# Tuning a minibinder against a Pseudomonas YfbU family protein

The target is a YfbU family protein from Pseudomonas.

Target sequence: MEFTNEQKLIVALLTEIHKELDIENGLDPEFIQDKVSSGNTWALRWKYPGLFQDSVEPPENVKFVADVLDLWERLEQSHAALNQEGIATLNTLSQMGERVRFPGFDGNGSDYDGYSIARIMIEELERWSTFRGRDLNAHMPMADAYRRMLNASQSLGKGHWDYEFSVEEMAEILNAWIHPDNR

Starting minibinder: MKIRKKVKKQIKKIIKKYDENNGYVSVYDLRKLFQYLKKFVKELEEKKEDKYIAQQAKILMEKLKEKLPGKGSYDSVDAEELQDEIEKILKMV

Nothing here is measured: the complexes are computer models, and every effect on binding is inferred from them.

## 1. Can I order S26E without worrying about losing binding?

No, binding is predicted to drop sharply from the starting design. In the binder's first strand, S26 only grazes target R127, whereas glutamate forms a salt bridge with it. But binder K17 loses its own bridge to target E126 and ends up near the like-charged R127, while binder Y24 leaves target P49 and G50. The new pair seems to cost more than it earns.

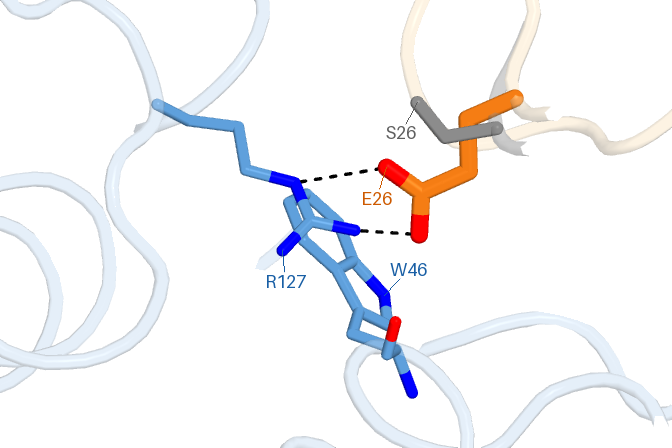
S26E beside target W46 and R127, with the old side chain gray, the new one orange and target residues blue. These views use one predicted model apiece and draw its polar contacts as dashes; the description keeps to bonds found in a majority of the models.

## 2. Would you expect Y28F/F34Y/Y74H to loosen this binder's hold on the target?

No, the modelled hold is about the same, so the starting design stays. In helix 2, F28 still lies against target R127 and W128 but drops the tyrosine's hydrogen bonds, and Y34 keeps touching target W161. In the loop, H74 retains target W46 while trading A66, D67 and W128 for E57 and P58. The binder shifts its position, which may offset the losses.

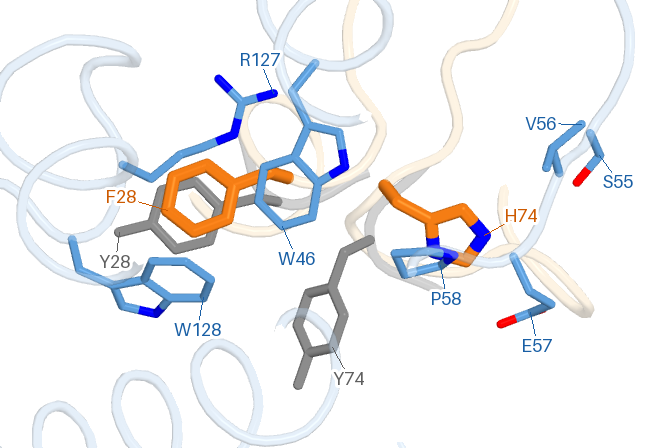
Y74H and Y28F among target W46, E57, P58, R127 and W128.

## 3. Is the K17G/R31Y/F34N variant a stronger binder?

No, it is predicted to be weaker. Glycine in helix 1 removes the salt bridge to target E126. Y31 and N34 both stay against target W161, the tyrosine also reaching H160, and binder S26 gains a hydrogen bond to target R127. The missing bridge is a plausible cause, though the mutations aren't separated.

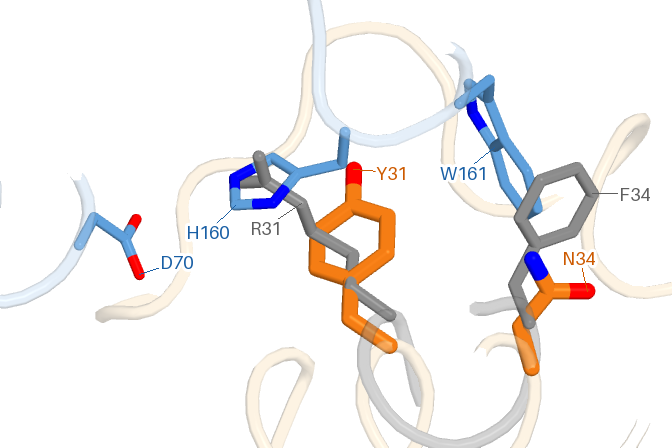
R31Y and F34N near target H160 and W161.

## 4. Can I order N21W/K32R/K65F and count on keeping binding?

No, a large drop is predicted. The bulky W21 adds target Y48 to its loop's contact with P49, and F65 in helix 3 still meets target W161. R32 keeps the lysine's charge but not its salt bridge to target E73. Binder K13 and K17 also let go of target E126, and binder S76 leaves P49. Extra aromatic surface apparently cannot repay these losses.

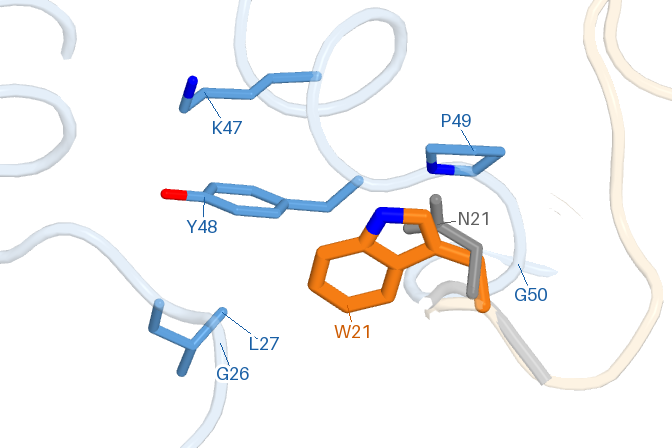
N21W beside target Y48, P49 and G50.

## 5. Would you expect R31D to loosen the hold?

No, the predicted hold is essentially unchanged, and the mutation is not kept. The long arginine in helix 2 rests against target W161; the short aspartate instead hydrogen-bonds to target Y163. Even a charge reversal is tolerated here, perhaps because one contact replaces another.

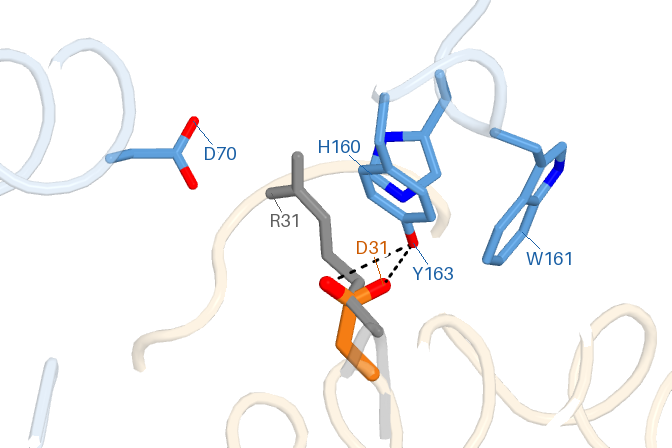
R31D with target H160, W161 and Y163.

## 6. Is the K13N/Y28R/K65R variant a stronger binder?

No, it models as far weaker. R28 forms salt bridges with target D70 and E73 and still touches W128, but gives up the tyrosine's contact with R127 and its hydrogen bond to the W128 backbone. R65 stays on target W161. Meanwhile, N13 lacks the lysine's hydrogen bond to the backbone of target E126, and binder K17 loses its bridge too. Releasing helix 1 may outweigh the new charge pairs.

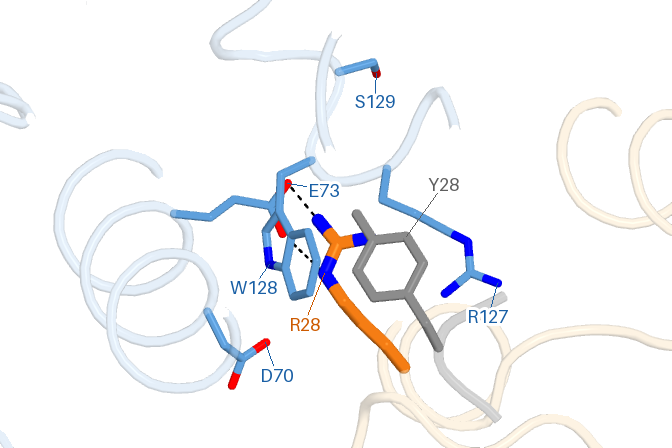
Y28R among target D70, E73, R127 and W128.

## 7. Can I order Q35V without putting binding at risk?

Yes, binding is expected to hold steady, though with no gain the starting design remains the best so far. Glutamine and valine both lean on target Y163 from helix 2. In this setting, a little nonpolar surface against the ring seems to be enough.

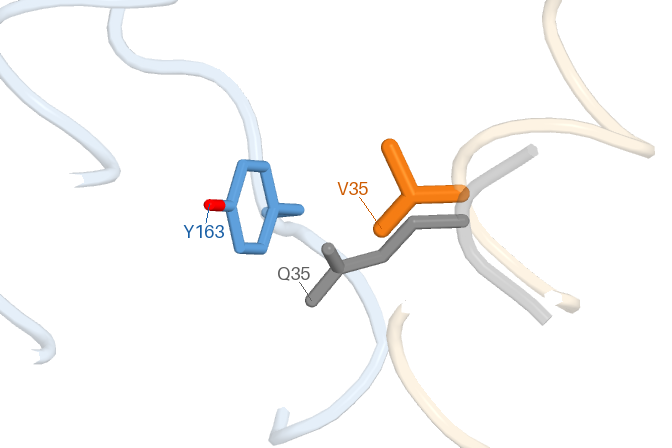
Q35V next to target Y163.

## 8. Would you expect K17S/R31Y/S76T to loosen the hold?

Yes, the model has it loosening. S17 gives up the salt bridge to target E126 and merely brushes P49. Y31 again spans target H160 and W161, and T76 in strand 2 preserves the serine's contact with target P49. Suspicion falls on the lost lysine, but mutant 3 also carries R31Y, so the tyrosine is not cleared.

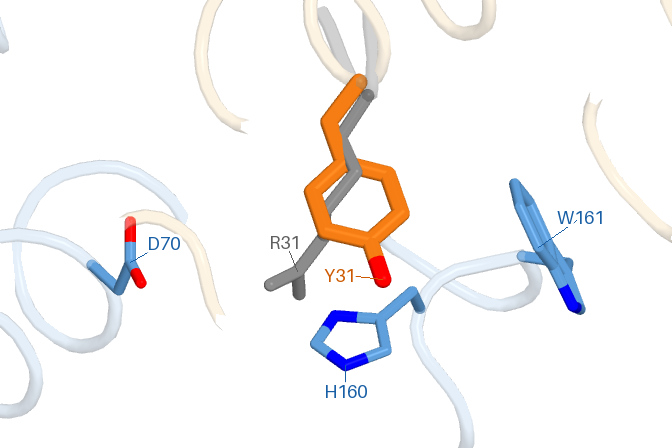
R31Y alongside target H160 and W161.

## 9. Is the K65M/Y74A/D75H variant a stronger binder?

No, it is predicted to be much weaker. Binder Y74 fills a patch formed by target W46, A66, D67 and W128 and hydrogen-bonds to D67; alanine reaches only W46. H75, like the aspartate, hardly meets the target, and M65 stays on target W161. Binder Y24 also trades target G50 for Q53. Removing the ring at 74 probably leaves a gap, though the other mutations may contribute.

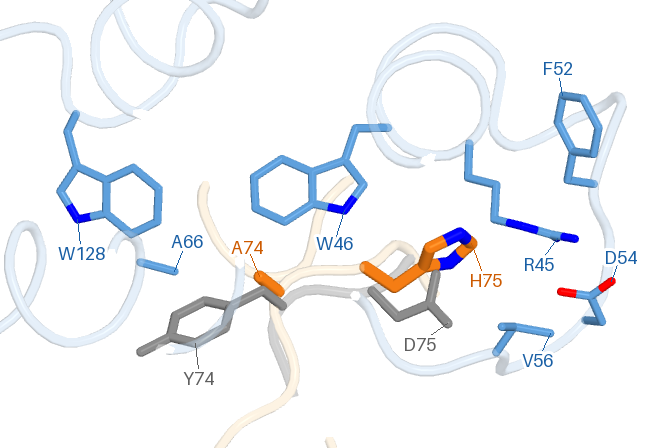
Y74A and D75H near target W46, V56, A66 and W128.

## 10. Can I order K65E without worrying about losing binding?

No, predicted binding drops. Glutamate touches target W161 just as lysine does, and the only contact lost is elsewhere, between binder Y24 and target G50. The contacts don't really explain this result. A positive charge might suit the electron-rich tryptophan ring better, but that is a guess.

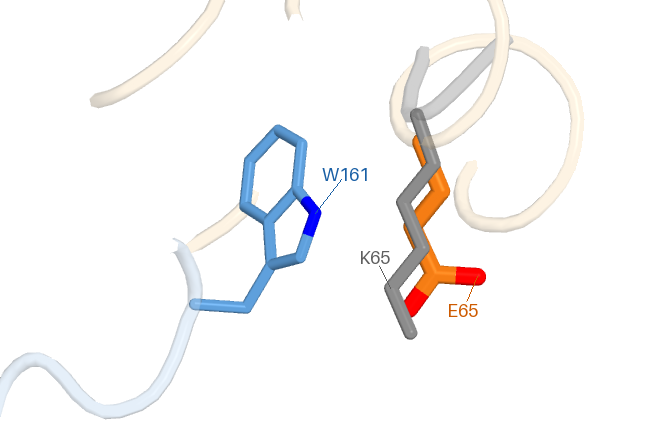
K65E beside target W161.

## 11. Would you expect Y28M/R31Q/K32S to loosen the hold?

Yes, it is predicted to loosen. All three mutations sit in helix 2. M28 keeps only target W128 from the tyrosine's partners, and S32 is too short to reach target E73, where lysine makes a salt bridge. Q31 touches target H160 as well as W161, but binder K13 loses the backbone of target E126. The losses may well add up.

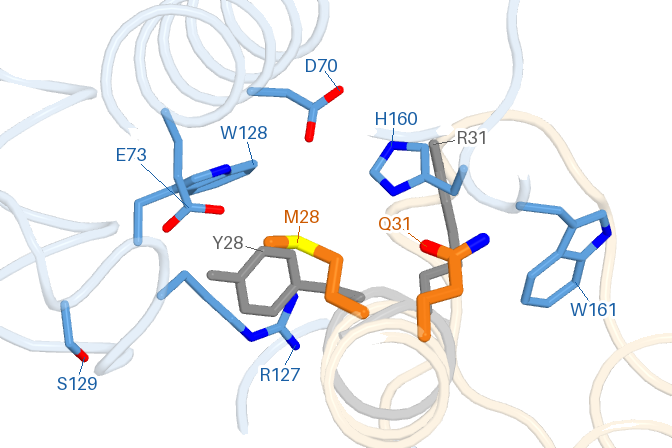
Y28M and R31Q with target E73, R127, W128, H160 and W161.

## 12. Is the S26L/K32S/F34E variant a stronger binder?

No, its modelled binding is far weaker. L26 presses against target W46 and R127, E34 stays on target W161, and S32 forfeits the bridge to target E73. Binder D29 now pairs with target R127, but binder K17 leaves E126 and sits near that arginine. The same thing happens to K17 with S26E, suggesting that larger side chains at 26 disturb this corner.

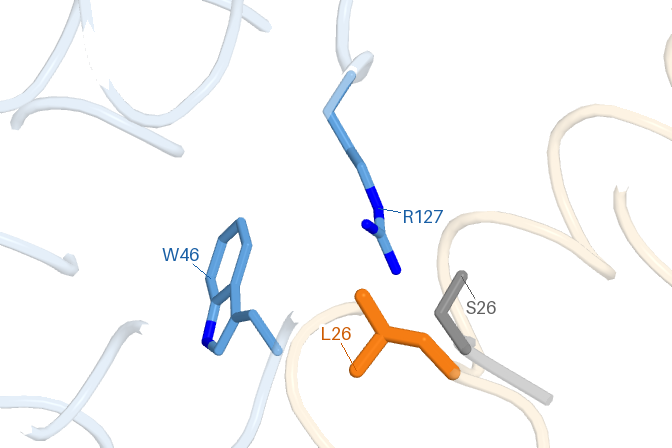
S26L against target W46 and R127.

## 13. Can I order F34H and count on keeping binding?

Yes, binding is predicted to improve, and this becomes the best design so far. Phenylalanine touches only target W161. Histidine keeps that contact and also lies against target Y163, hydrogen-bonding to it. Nearby, binder Q35 gains a hydrogen bond to target Q77, and binder K38 settles against Y163. A compact ring with polar nitrogens seems well suited to two aromatic partners, one of which offers a hydroxyl.

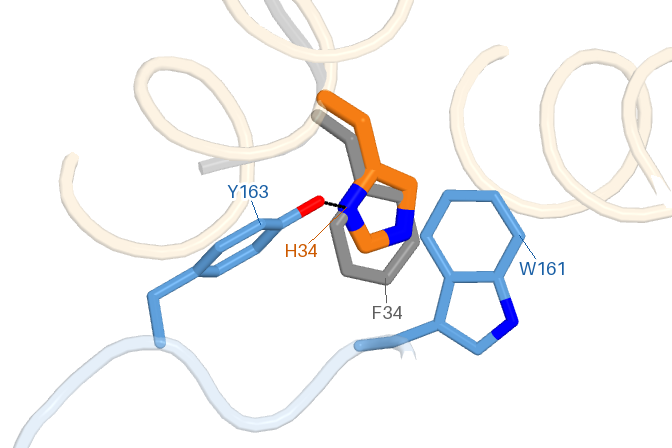
F34H with target W161 and Y163.

## 14. Would you expect N21V/K65D/Y74T to loosen the F34H design's hold?

Yes, the predicted hold loosens greatly. V21 adds target Y48 to P49, and D65 gains a hydrogen bond to target W161. Binder Y74, which in the F34H design touches target W46, P58 and K63, loses K63 on becoming threonine.

New hydrogen bonds also link binder Y28 to target E73 and binder S73 to target D70. However, binder K38 leaves target W161 and Y163, and binder K17 swaps its E126 bridge for an unfavorable spot near target R127. Those indirect losses may dominate.

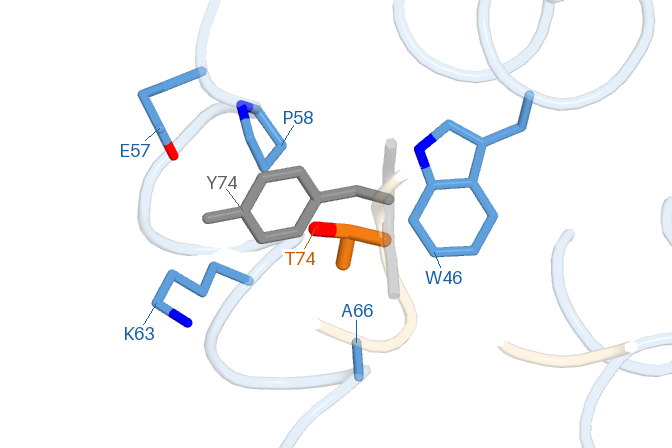
Y74T near target W46, P58 and K63.

## 15. Is the K13E/R31A/Y74L variant a stronger binder?

No, it is predicted to be far weaker than the F34H design, and the model cannot place it on the target with any certainty. In the parent, binder K13 hydrogen-bonds to the backbone of target E126, R31 to target H160, and Y74 covers target W46, P58 and K63. A glutamate near E126 could be repelled, but without a reliable structure the blame can't be assigned.

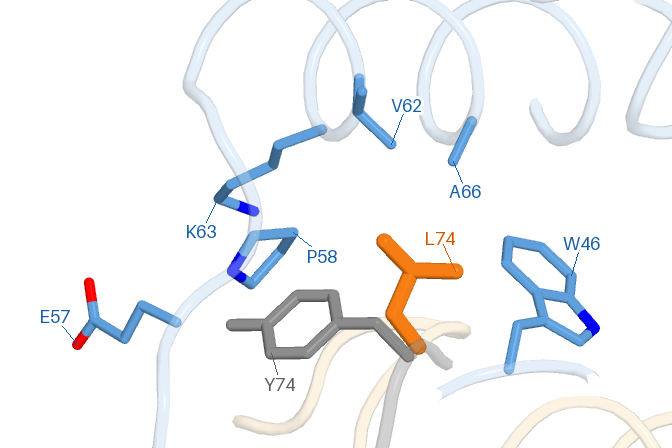
Y74L with target W46, P58 and K63, in an uncertain placement.

## 16. Can I order Y24W/D75Y/E81D without worrying about losing binding?

Yes, predicted binding improves on the F34H design, and all three mutations are kept. The larger W24 retains target P49 and trades G50 for Q53 and D54, while binder N21 takes over G50 and hydrogen-bonds to its backbone. Y75 replaces the aspartate's hydrogen bond to target S55 with packing against S55 and E57, and the backbone of binder Y74 gains a hydrogen bond to target W46.

Position 81, in helix 4, has no lasting target contact before or after. Broader aromatic coverage of the target loop is the likely benefit, though no mutation is tested alone.

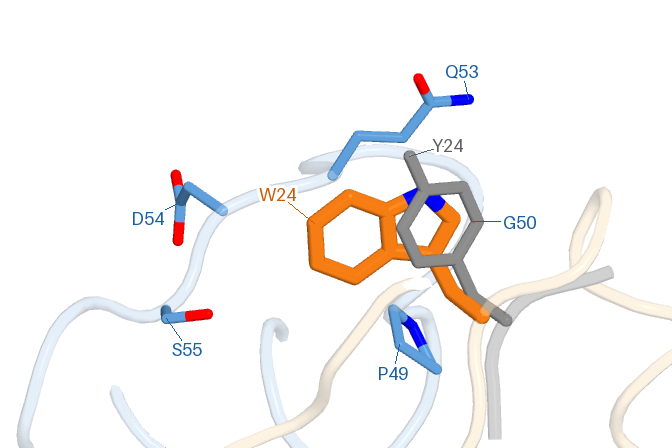
Y24W beside target P49, G50, Q53 and D54.

## What the target wants

The best design overall is Y24W/F34H/D75Y/E81D. It is predicted to bind far better than the starting design, with a confidently modelled interface.

Final sequence: MKIRKKVKKQIKKIIKKYDENNGWVSVYDLRKLHQYLKKFVKELEEKKEDKYIAQQAKILMEKLKEKLPGKGSYYSVDAEDLQDEIEKILKMV

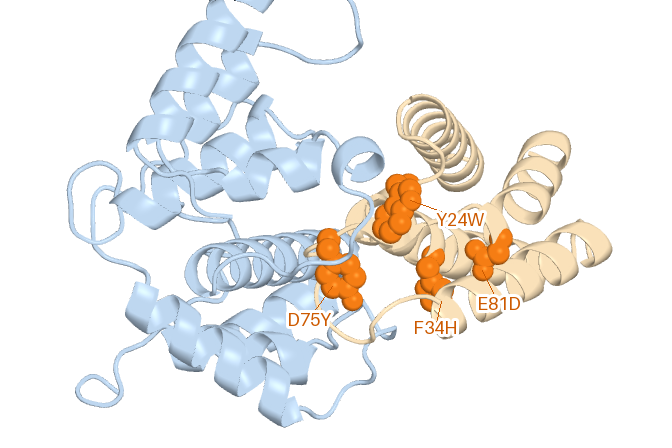
The final complex, with the target pale blue, the binder pale orange and side chains that differ from the start as orange spheres.

The predictions favor keeping lysines at binder positions 13 and 17, facing target E126. Every mutant seen to lose the K17 salt bridge fares worse, even with new contacts elsewhere. K32, paired with target E73, also looks worth keeping, although it is only changed in combinations.

Around target W161 and Y163, the models favor histidine at binder position 34, supported by K38 and K65. Positions 31 and 35 look more forgiving, at least in the starting design.

Rings are favored at binder position 28, against target R127 and W128, and at 74, near target W46 and D67. W24 and Y75 together extend the cover over the target loop from P49 to E57.

The predictions argue against enlarging binder S26, putting an acid at 65, or giving up the ring at 74. Above all, they favor mutations that add contacts while leaving the existing anchors in place.